# Problems in Binder Design: A Clostridium Phage Tail Protein

Target, a phage tail protein from Clostridium: MNDIWISTLDRKEVLQFPWLPPQLPSYEQIGSDEEFETFNNGTYLLQGSVNNFGFELTGKLPQKAYAFNKSSFENTDKIISLLIRARRKNFAIRFVSSVNNKEVMNLVMAVGGFAYSYDKVGNVIYTATLKQWKVFE

Starting binder: HNFSLKVVLKYTMPEISQGYEQMISDYKSGKISRKEAKKDNKQLLRVLKKIKREKLGNFSPTLLSEQIEQVEDSAEEYGWDISDVPSSN

Folding the sequences together gives this model.
């Protein structure tokens, strides 16, 4: 089962996307399973290279109940609201994706941009820019 | 910019949001004065709160409330007084 979730870091808002984007974000950099290899390969060589990780999420969200919704369409406006707030107030969100019931991405992200409009039937078309949340140490 | 009730009701929430962001950009770049920006901000806030209070148009309550908060947050950020704007209840 393929899914996308976003949440506040405190998990007070946890939102499943009712529709998946046509292209799921790919994580071409090595994830949590490679933290041993990164550690063995000079540990922080990747800190500079991963500082700019990000992707663009483009898709649609429902404003009505459809049989193929993965979650309630009422999540649509909540997802939009969370992304707008995270962008405007500059706070981090958690982005989680799974493919075939396997978590493939779980990252703390900044919202670098967000835009949406309505299509001809009243569903939402959106573009979100997500960037890895930077911790300076 | 023209944020009268009649005008706002002709647009979708993302169009209203974009028009608002343009007004703020114009203020920050100096294309409009502080006095003009304060006036436009308060006008939009009064209109959005009236829309919410009276359930005018066809706006999502969630996104309408978010837009109201954005306009209020700008007033706090720039020191614009909005104490005379009625609540949306």

Every structure and every outcome below is computed, not measured: the effect of each change is inferred from how favorably a structure prediction model rates the interface.

## M13F + S60A

Q: The parent is the starting design. Its M13, in helix 2, makes only slight contact with the target's Y116, while S60, in a loop, hydrogen-bonds to the target's D77. We are deciding which designs to keep: should the M13F + S60A mutant bind worse than the parent?

A: Yes, much worse by prediction, so the parent stays. The model finds no dependable placement for F13 or A60. Alanine cannot replace serine's side-chain hydrogen bond to D77, which may contribute, but the pair leaves the two changes unseparated.

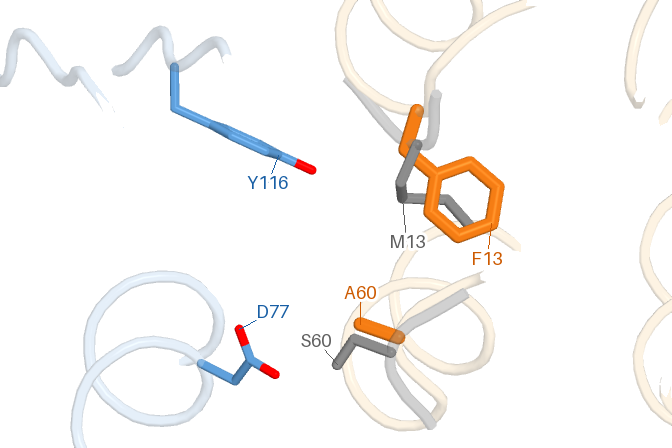
Close-up of M13F and S60A near the target's Y116 and D77, with old side chains gray, new ones orange and target residues blue. The close-ups each come from a single predicted structure, whose polar contacts are dashed; only those that persist from model to model count as bonds in the text.

## E69Q + D73E

Q: Both residues sit in helix 4 and form salt bridges, E69 with the target's K89 and D73 with its R88. Will the target be bound less tightly after E69Q + D73E?

A: Yes, less tightly, the model predicts, and the parent is kept. Q69 hardly reaches K89, while E73 pairs with both R88 and K89. Glutamine is neutral, so the lost charge at 69 may cost more than the longer acid at 73 returns.

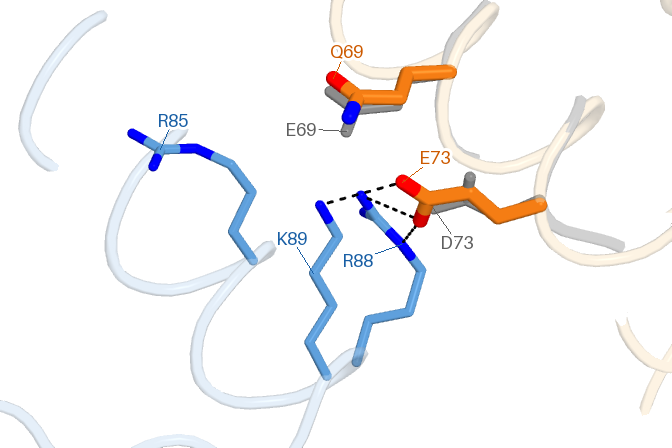
Close-up of E69Q and D73E beside the target's R85, R88 and K89.

## L63E

Q: L63, in helix 4, packs against the target's D77, I80 and Y116. Following L63E, how does the binder compare with the parent in its predicted binding?

A: It is predicted to bind far worse, and the parent is unchanged. E63 has no reliable modelled position at the interface. The likely reason is that a charged side chain is a poor partner for I80 and the ring of Y116, where leucine offers a greasy surface.

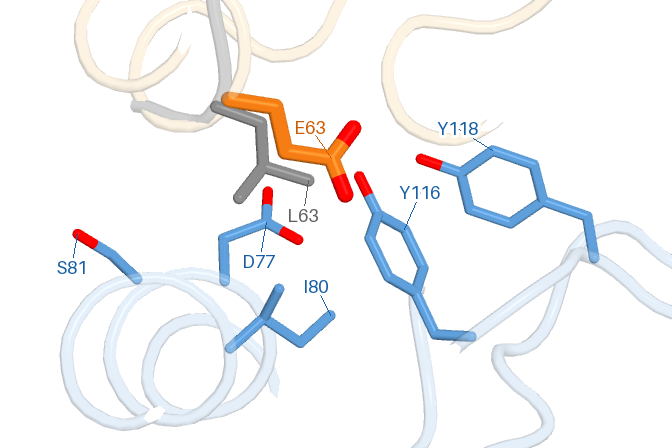
Close-up of L63E, laid onto the earlier design's pose, with the target's D77, I80 and Y116.

## T62R + E66N

Q: In helix 4, T62 packs on the target's D77. One turn on, E66 packs on I84 and R85 and forms salt bridges with R85 and R88. Does the T62R + E66N mutant gain or lose predicted affinity?

A: It is predicted to lose a great deal, so the parent carries on. Neither new residue is placed with confidence. Asparagine has no charge to offer the two arginines, a plausible part of the loss; what R62 adds or subtracts cannot be told from this pair.

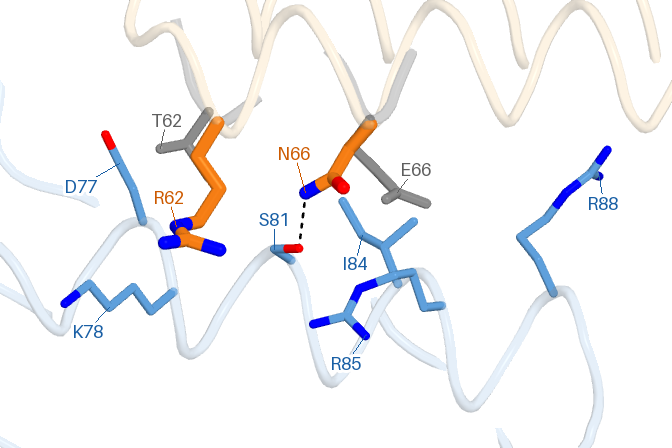
Close-up of T62R and E66N near the target's D77, R85 and R88.

## S60L + L63M

Q: S60 hydrogen-bonds to the target's D77, and L63 packs on D77, I80 and Y116. Does S60L + L63M hurt or help the predicted binding?

A: It hurts, severely, in the model's estimate, and the parent remains. The modelled complex is too uncertain to assign contacts to L60 or M63. Leucine cannot make serine's hydrogen bond, which may matter, yet the change at 63 could equally be to blame.

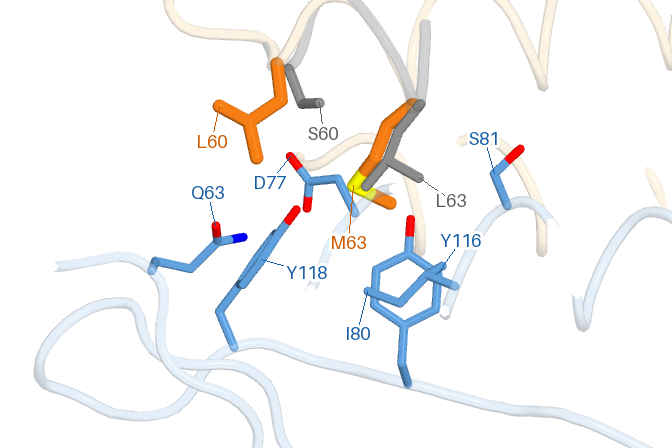
Close-up of S60L and L63M, laid onto the earlier design's pose, with the target's D77, I80 and Y116.

## L63H

Q: L63 again, with its packing on the target's D77, I80 and Y116. Is the L63H mutant worth synthesizing if the goal is a design predicted to bind more tightly?

A: No, it is expected to bind far worse, and the parent holds. H63 gets no trustworthy placement. Histidine is more polar than leucine and differently shaped, so it likely suits this greasy contact poorly.

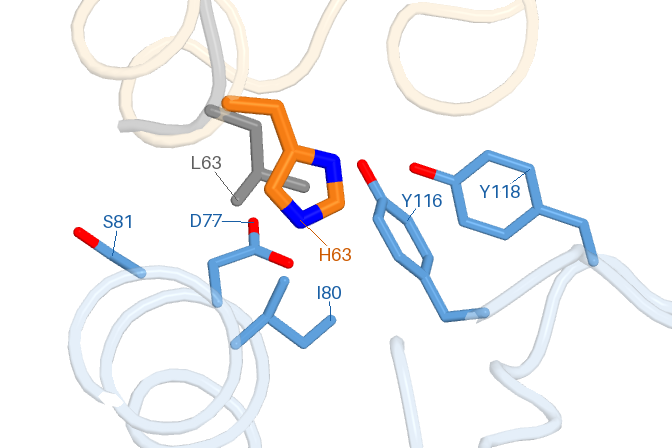
Close-up of L63H, laid onto the earlier design's pose, with the target's D77, I80 and Y116.

## E69W + D73Q

Q: E69 and D73 hold salt bridges to the target's K89 and R88 respectively. Should we expect the E69W + D73Q mutant to bind worse than the parent?

A: Yes, worse by prediction, and the parent is retained. The contacts are not sparse: W69 packs on R85, R88 and K89, and Q73 hydrogen-bonds to K89. But two negative charges facing a basic patch are gone, and E66 also loses its salt bridge with R88. Packing apparently does not make up for lost charge.

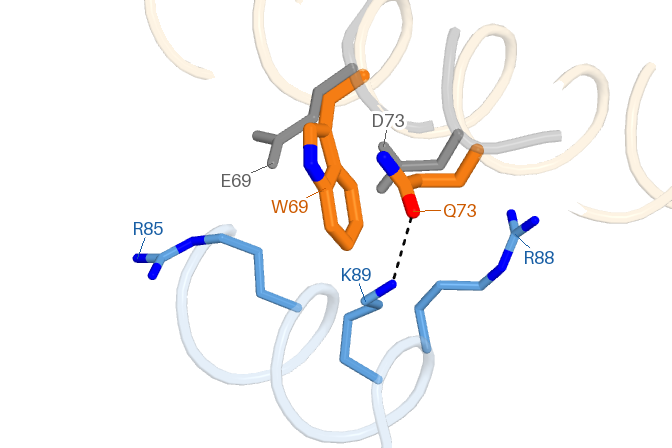
Close-up of E69W and D73Q beside the target's R85, R88 and K89.

## L63M

Q: Here the change at 63 stands alone. L63 packs on the target's D77, I80 and Y116; is the target predicted to be bound less tightly with methionine there?

A: Yes, far less tightly in the model's estimate, so the parent stays. M63 has no settled pose. Methionine is also greasy, so greasiness alone seems insufficient; leucine's branched, less flexible shape may matter. This change by itself is enough to produce a large predicted loss, so the loss in S60L + L63M need not involve S60L.

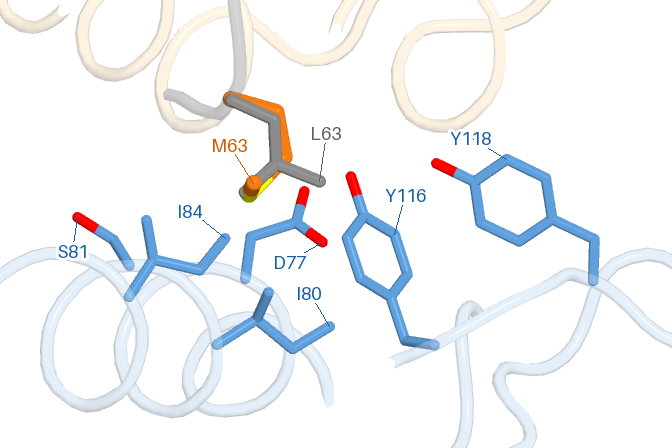
Close-up of L63M near the target's D77, I80 and Y116.

## T62I

Q: T62 packs on the target's D77 from helix 4. After T62I, how does the mutant compare with the parent?

A: It is predicted to bind better, and it becomes the new parent. I62 keeps the contact with D77 and adds packing on K78. Isoleucine's larger greasy side chain probably covers more of the target here, including the carbon chain of K78. Nearby, E66 gains contact with S81 and gives up its packing on I84.

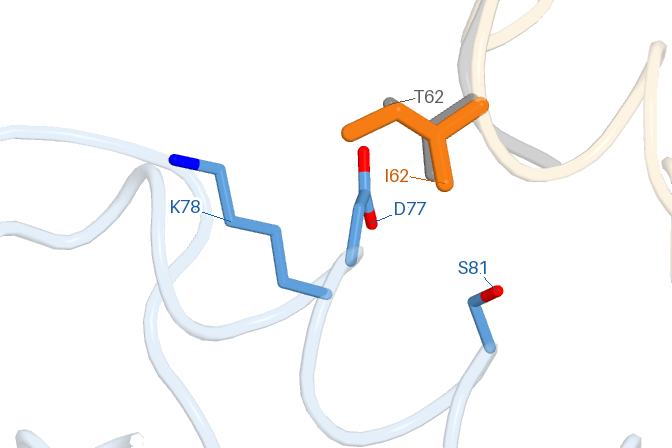
Close-up of T62I near the target's D77, K78 and S81.

## I62Y

Q: I62 now packs on the target's D77 and K78. Does the I62Y mutant gain or lose predicted affinity?

A: It is predicted to lose heavily, and the parent with I62 is kept. Y62 cannot be placed confidently. Tyrosine is much bulkier than isoleucine, and this site may lack room for its ring.

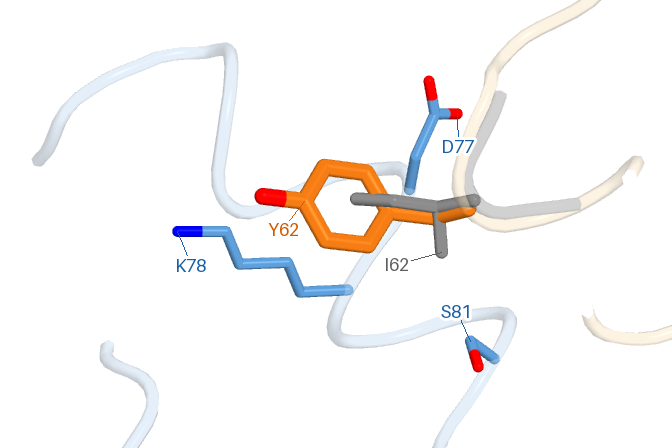
Close-up of I62Y near the target's D77, K78 and S81.

## E66R + Q70N

Q: In the current parent, E66 hydrogen-bonds to the target's S81, packs on S81 and R85, and forms salt bridges with R85 and R88. Q70, one turn along, packs on R88. Does E66R + Q70N help or hurt?

A: It is predicted to hurt badly; the parent is unchanged. Neither R66 nor N70 has a dependable pose. Reversing the charge at 66 sets arginine against two target arginines, so repulsion is a likely cause, though Q70N is not tested separately.

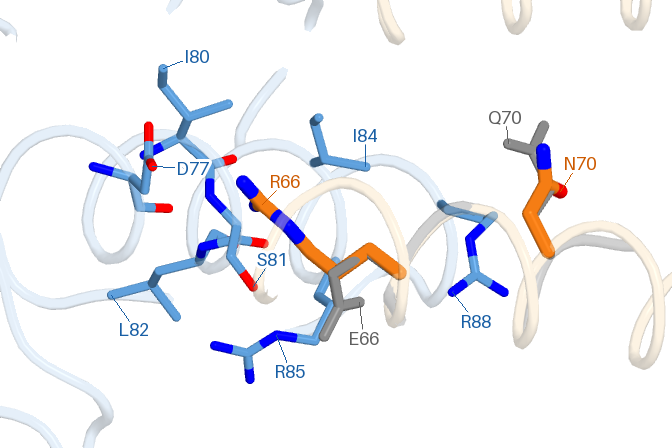
Close-up of E66R and Q70N, laid onto the earlier design's pose, with the target's S81, R85 and R88.

## I62K + L63M

Q: I62 packs on the target's D77 and K78; L63 packs on D77, I80, S81 and Y116. Is I62K + L63M worth synthesizing if we want stronger predicted binding?

A: No, the prediction is much weaker binding, and the parent stands. Both new side chains lack a reliable position. L63M alone was already very costly in the earlier background, so it may account for the loss. K62 would also bring a positive charge near K78, but its share is unknown.

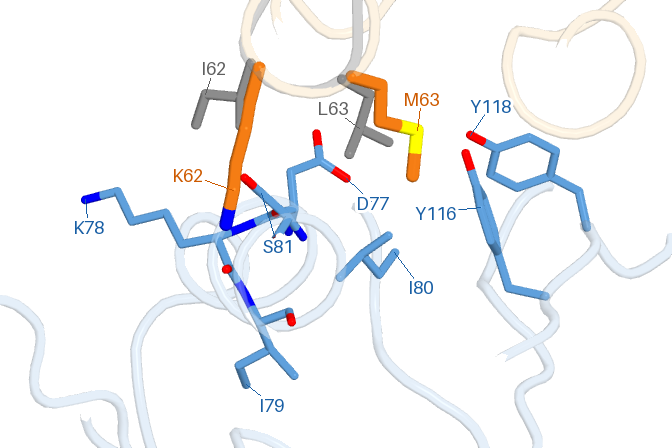
Close-up of I62K and L63M, laid onto the earlier design's pose, with the target's D77, K78, I80 and Y116.

## S65D + Q70H

Q: S65, in helix 4, has no steady contact with the target, while Q70 packs on R88. Should the S65D + Q70H mutant bind worse than the parent?

A: No, better by prediction, and it becomes the parent. D65 still touches nothing steadily, and H70 packs on R88 as glutamine did. E66 regains packing on I84 but loses its contacts with S81. These contacts do not clearly explain the gain; an extra negative charge facing a basic target might help from a distance. Credit cannot be divided between the two changes.

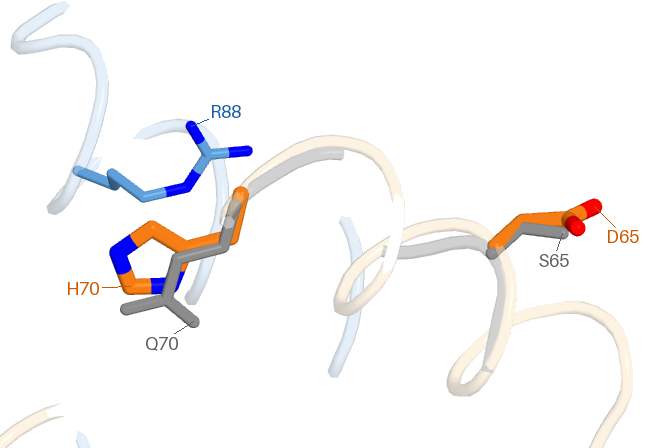
Close-up of S65D and Q70H near the target's R88.

## M13Q + E69L

Q: M13 touches the target's Y116 only lightly, and E69 holds a salt bridge with K89. Will the target be bound less tightly after M13Q + E69L?

A: Yes, far less tightly, the model suggests, and the parent is kept. Q13 makes slight contact with Y116 and Y118, and L69 only grazes R88. D73 picks up a salt bridge with K89, but that does not rescue the mutant. Losing the charge at 69 is a likely contributor, with M13Q's part unresolved.

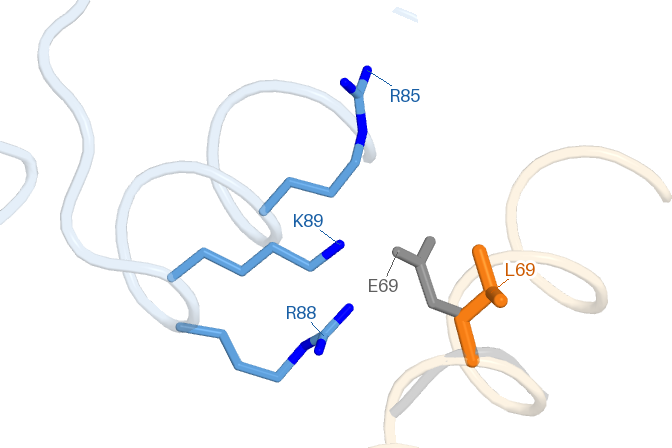
Close-up of E69L beside the target's R85, R88 and K89.

## G19R + S74D

Q: Neither G19, in helix 2, nor S74, in helix 4, steadily touches the target. How does the G19R + S74D mutant compare with the parent?

A: It is predicted to bind better, and it is the new parent. R19 and D74 make no steady contact either, so the interface does not explain the gain. Glycine is flexible and tends to loosen helices, so replacing it may steady the binder itself. That is only an inference, and the two changes are not separated.

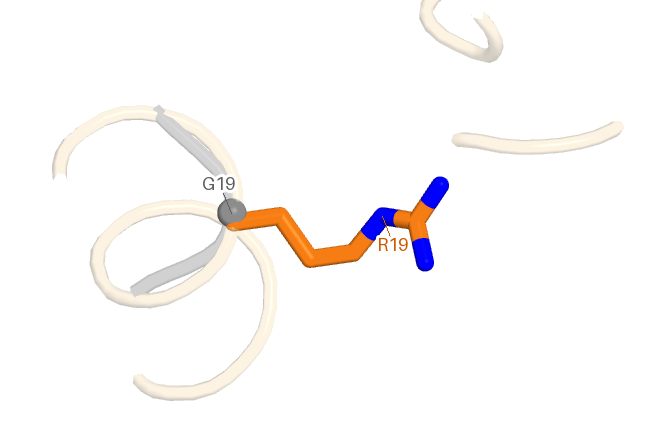
Close-up of G19R, where no target residue is close enough to be drawn.

## V7E + H70Y

Q: V7, in helix 1, has no steady target contact; H70 packs on the target's R88. Does the V7E + H70Y mutant gain or lose predicted affinity?

A: It is predicted to lose a large amount, so the parent remains. Y70 still packs on R88, but D73 loses its salt bridge with that same arginine, which may be part of the cost. V7E could also disturb the binder's own fold by adding charge; the pair cannot say.

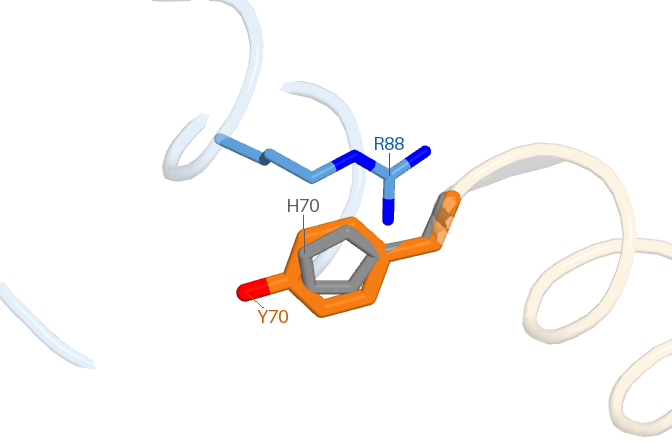
Close-up of H70Y near the target's R88.

## E15Q

Q: E15, in helix 2, makes no steady contact with the target. Does E15Q help or hurt?

A: Neither: predicted binding is about the same, and the parent is not replaced. Q15 makes no steady contact either, which fits a position where losing one charge matters little.

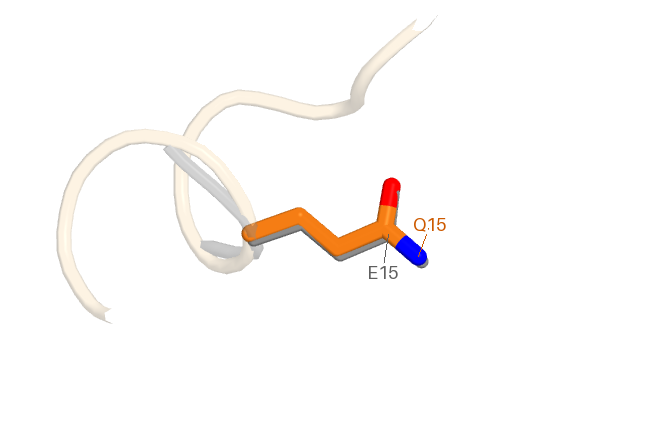
Close-up of E15Q, where no target residue is close enough to be drawn.

## H70E + D73E

Q: H70 packs on the target's R88, and D73 forms a salt bridge with it. Is H70E + D73E worth synthesizing if the aim is a better predicted binder?

A: No, it is expected to bind far worse, and the parent stays. Yet the modelled contacts look richer: E70 packs on R88 and pairs with its charge, and E73 reaches both R88 and K89. The contacts do not explain the loss. Crowding several acids together may carry a cost, but this is uncertain.

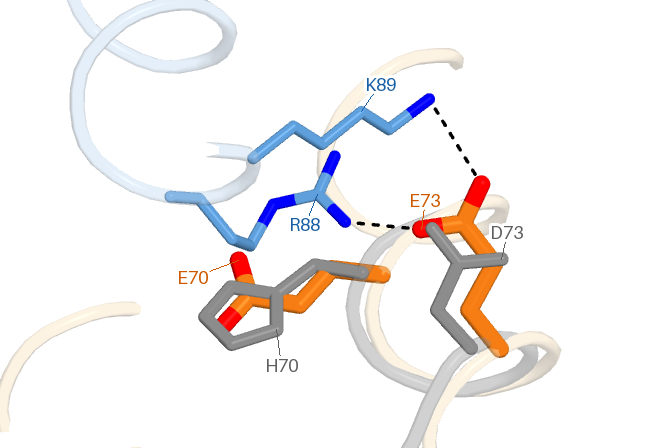
Close-up of H70E and D73E beside the target's R88 and K89.

## The design that stands

The best design carries T62I, S65D, Q70H, G19R and S74D. It is predicted to bind far better than the starting binder.

Final binder: HNFSLKVVLKYTMPEISQRYEQMISDYKSGKISRKEAKKDNKQLLRVLKKIKREKLGNFSPILLDEQIEHVEDDAEEYGWDISDVPSSN

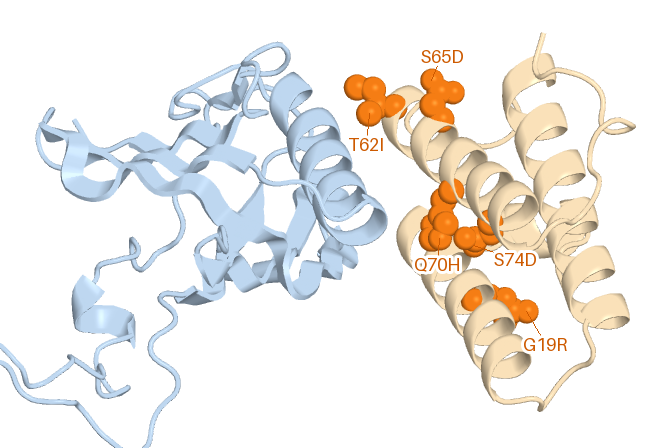
The whole final complex, with the target pale blue, the binder pale orange and the side chains that differ from the start shown as orange spheres.

## What this target wants from a binder

The predictions favor a helix that is greasy at one end and acidic along the rest. At 63, keep leucine against the target's I80 and Y116: glutamate, histidine and methionine are each predicted to be far worse, even as single changes. At 62, a mid-sized greasy residue is favored; isoleucine improves on threonine in the model, while tyrosine is far worse. Arginine and lysine also sit in losing mutants there, but only alongside other changes.

Facing the target's R85, R88 and K89, the predictions favor acids at 66, 69 and 73. Every mutant that removes the charge at 66 or 69 is predicted to do worse, though always with a second change. At 73, aspartate is the safer choice, since glutamate appears only in losing pairs. At 70, histidine sits in a winning pair, and tyrosine and glutamate in losing ones, so more contact or more charge is no guarantee.

Serine at 60, with its hydrogen bond to the target's D77, is best left alone, though its value is never isolated. T12 and P14, which pack on the target's Y118, are untested. Away from the interface, S65D, G19R and S74D accompany predicted gains that contacts do not explain, so they are worth testing singly.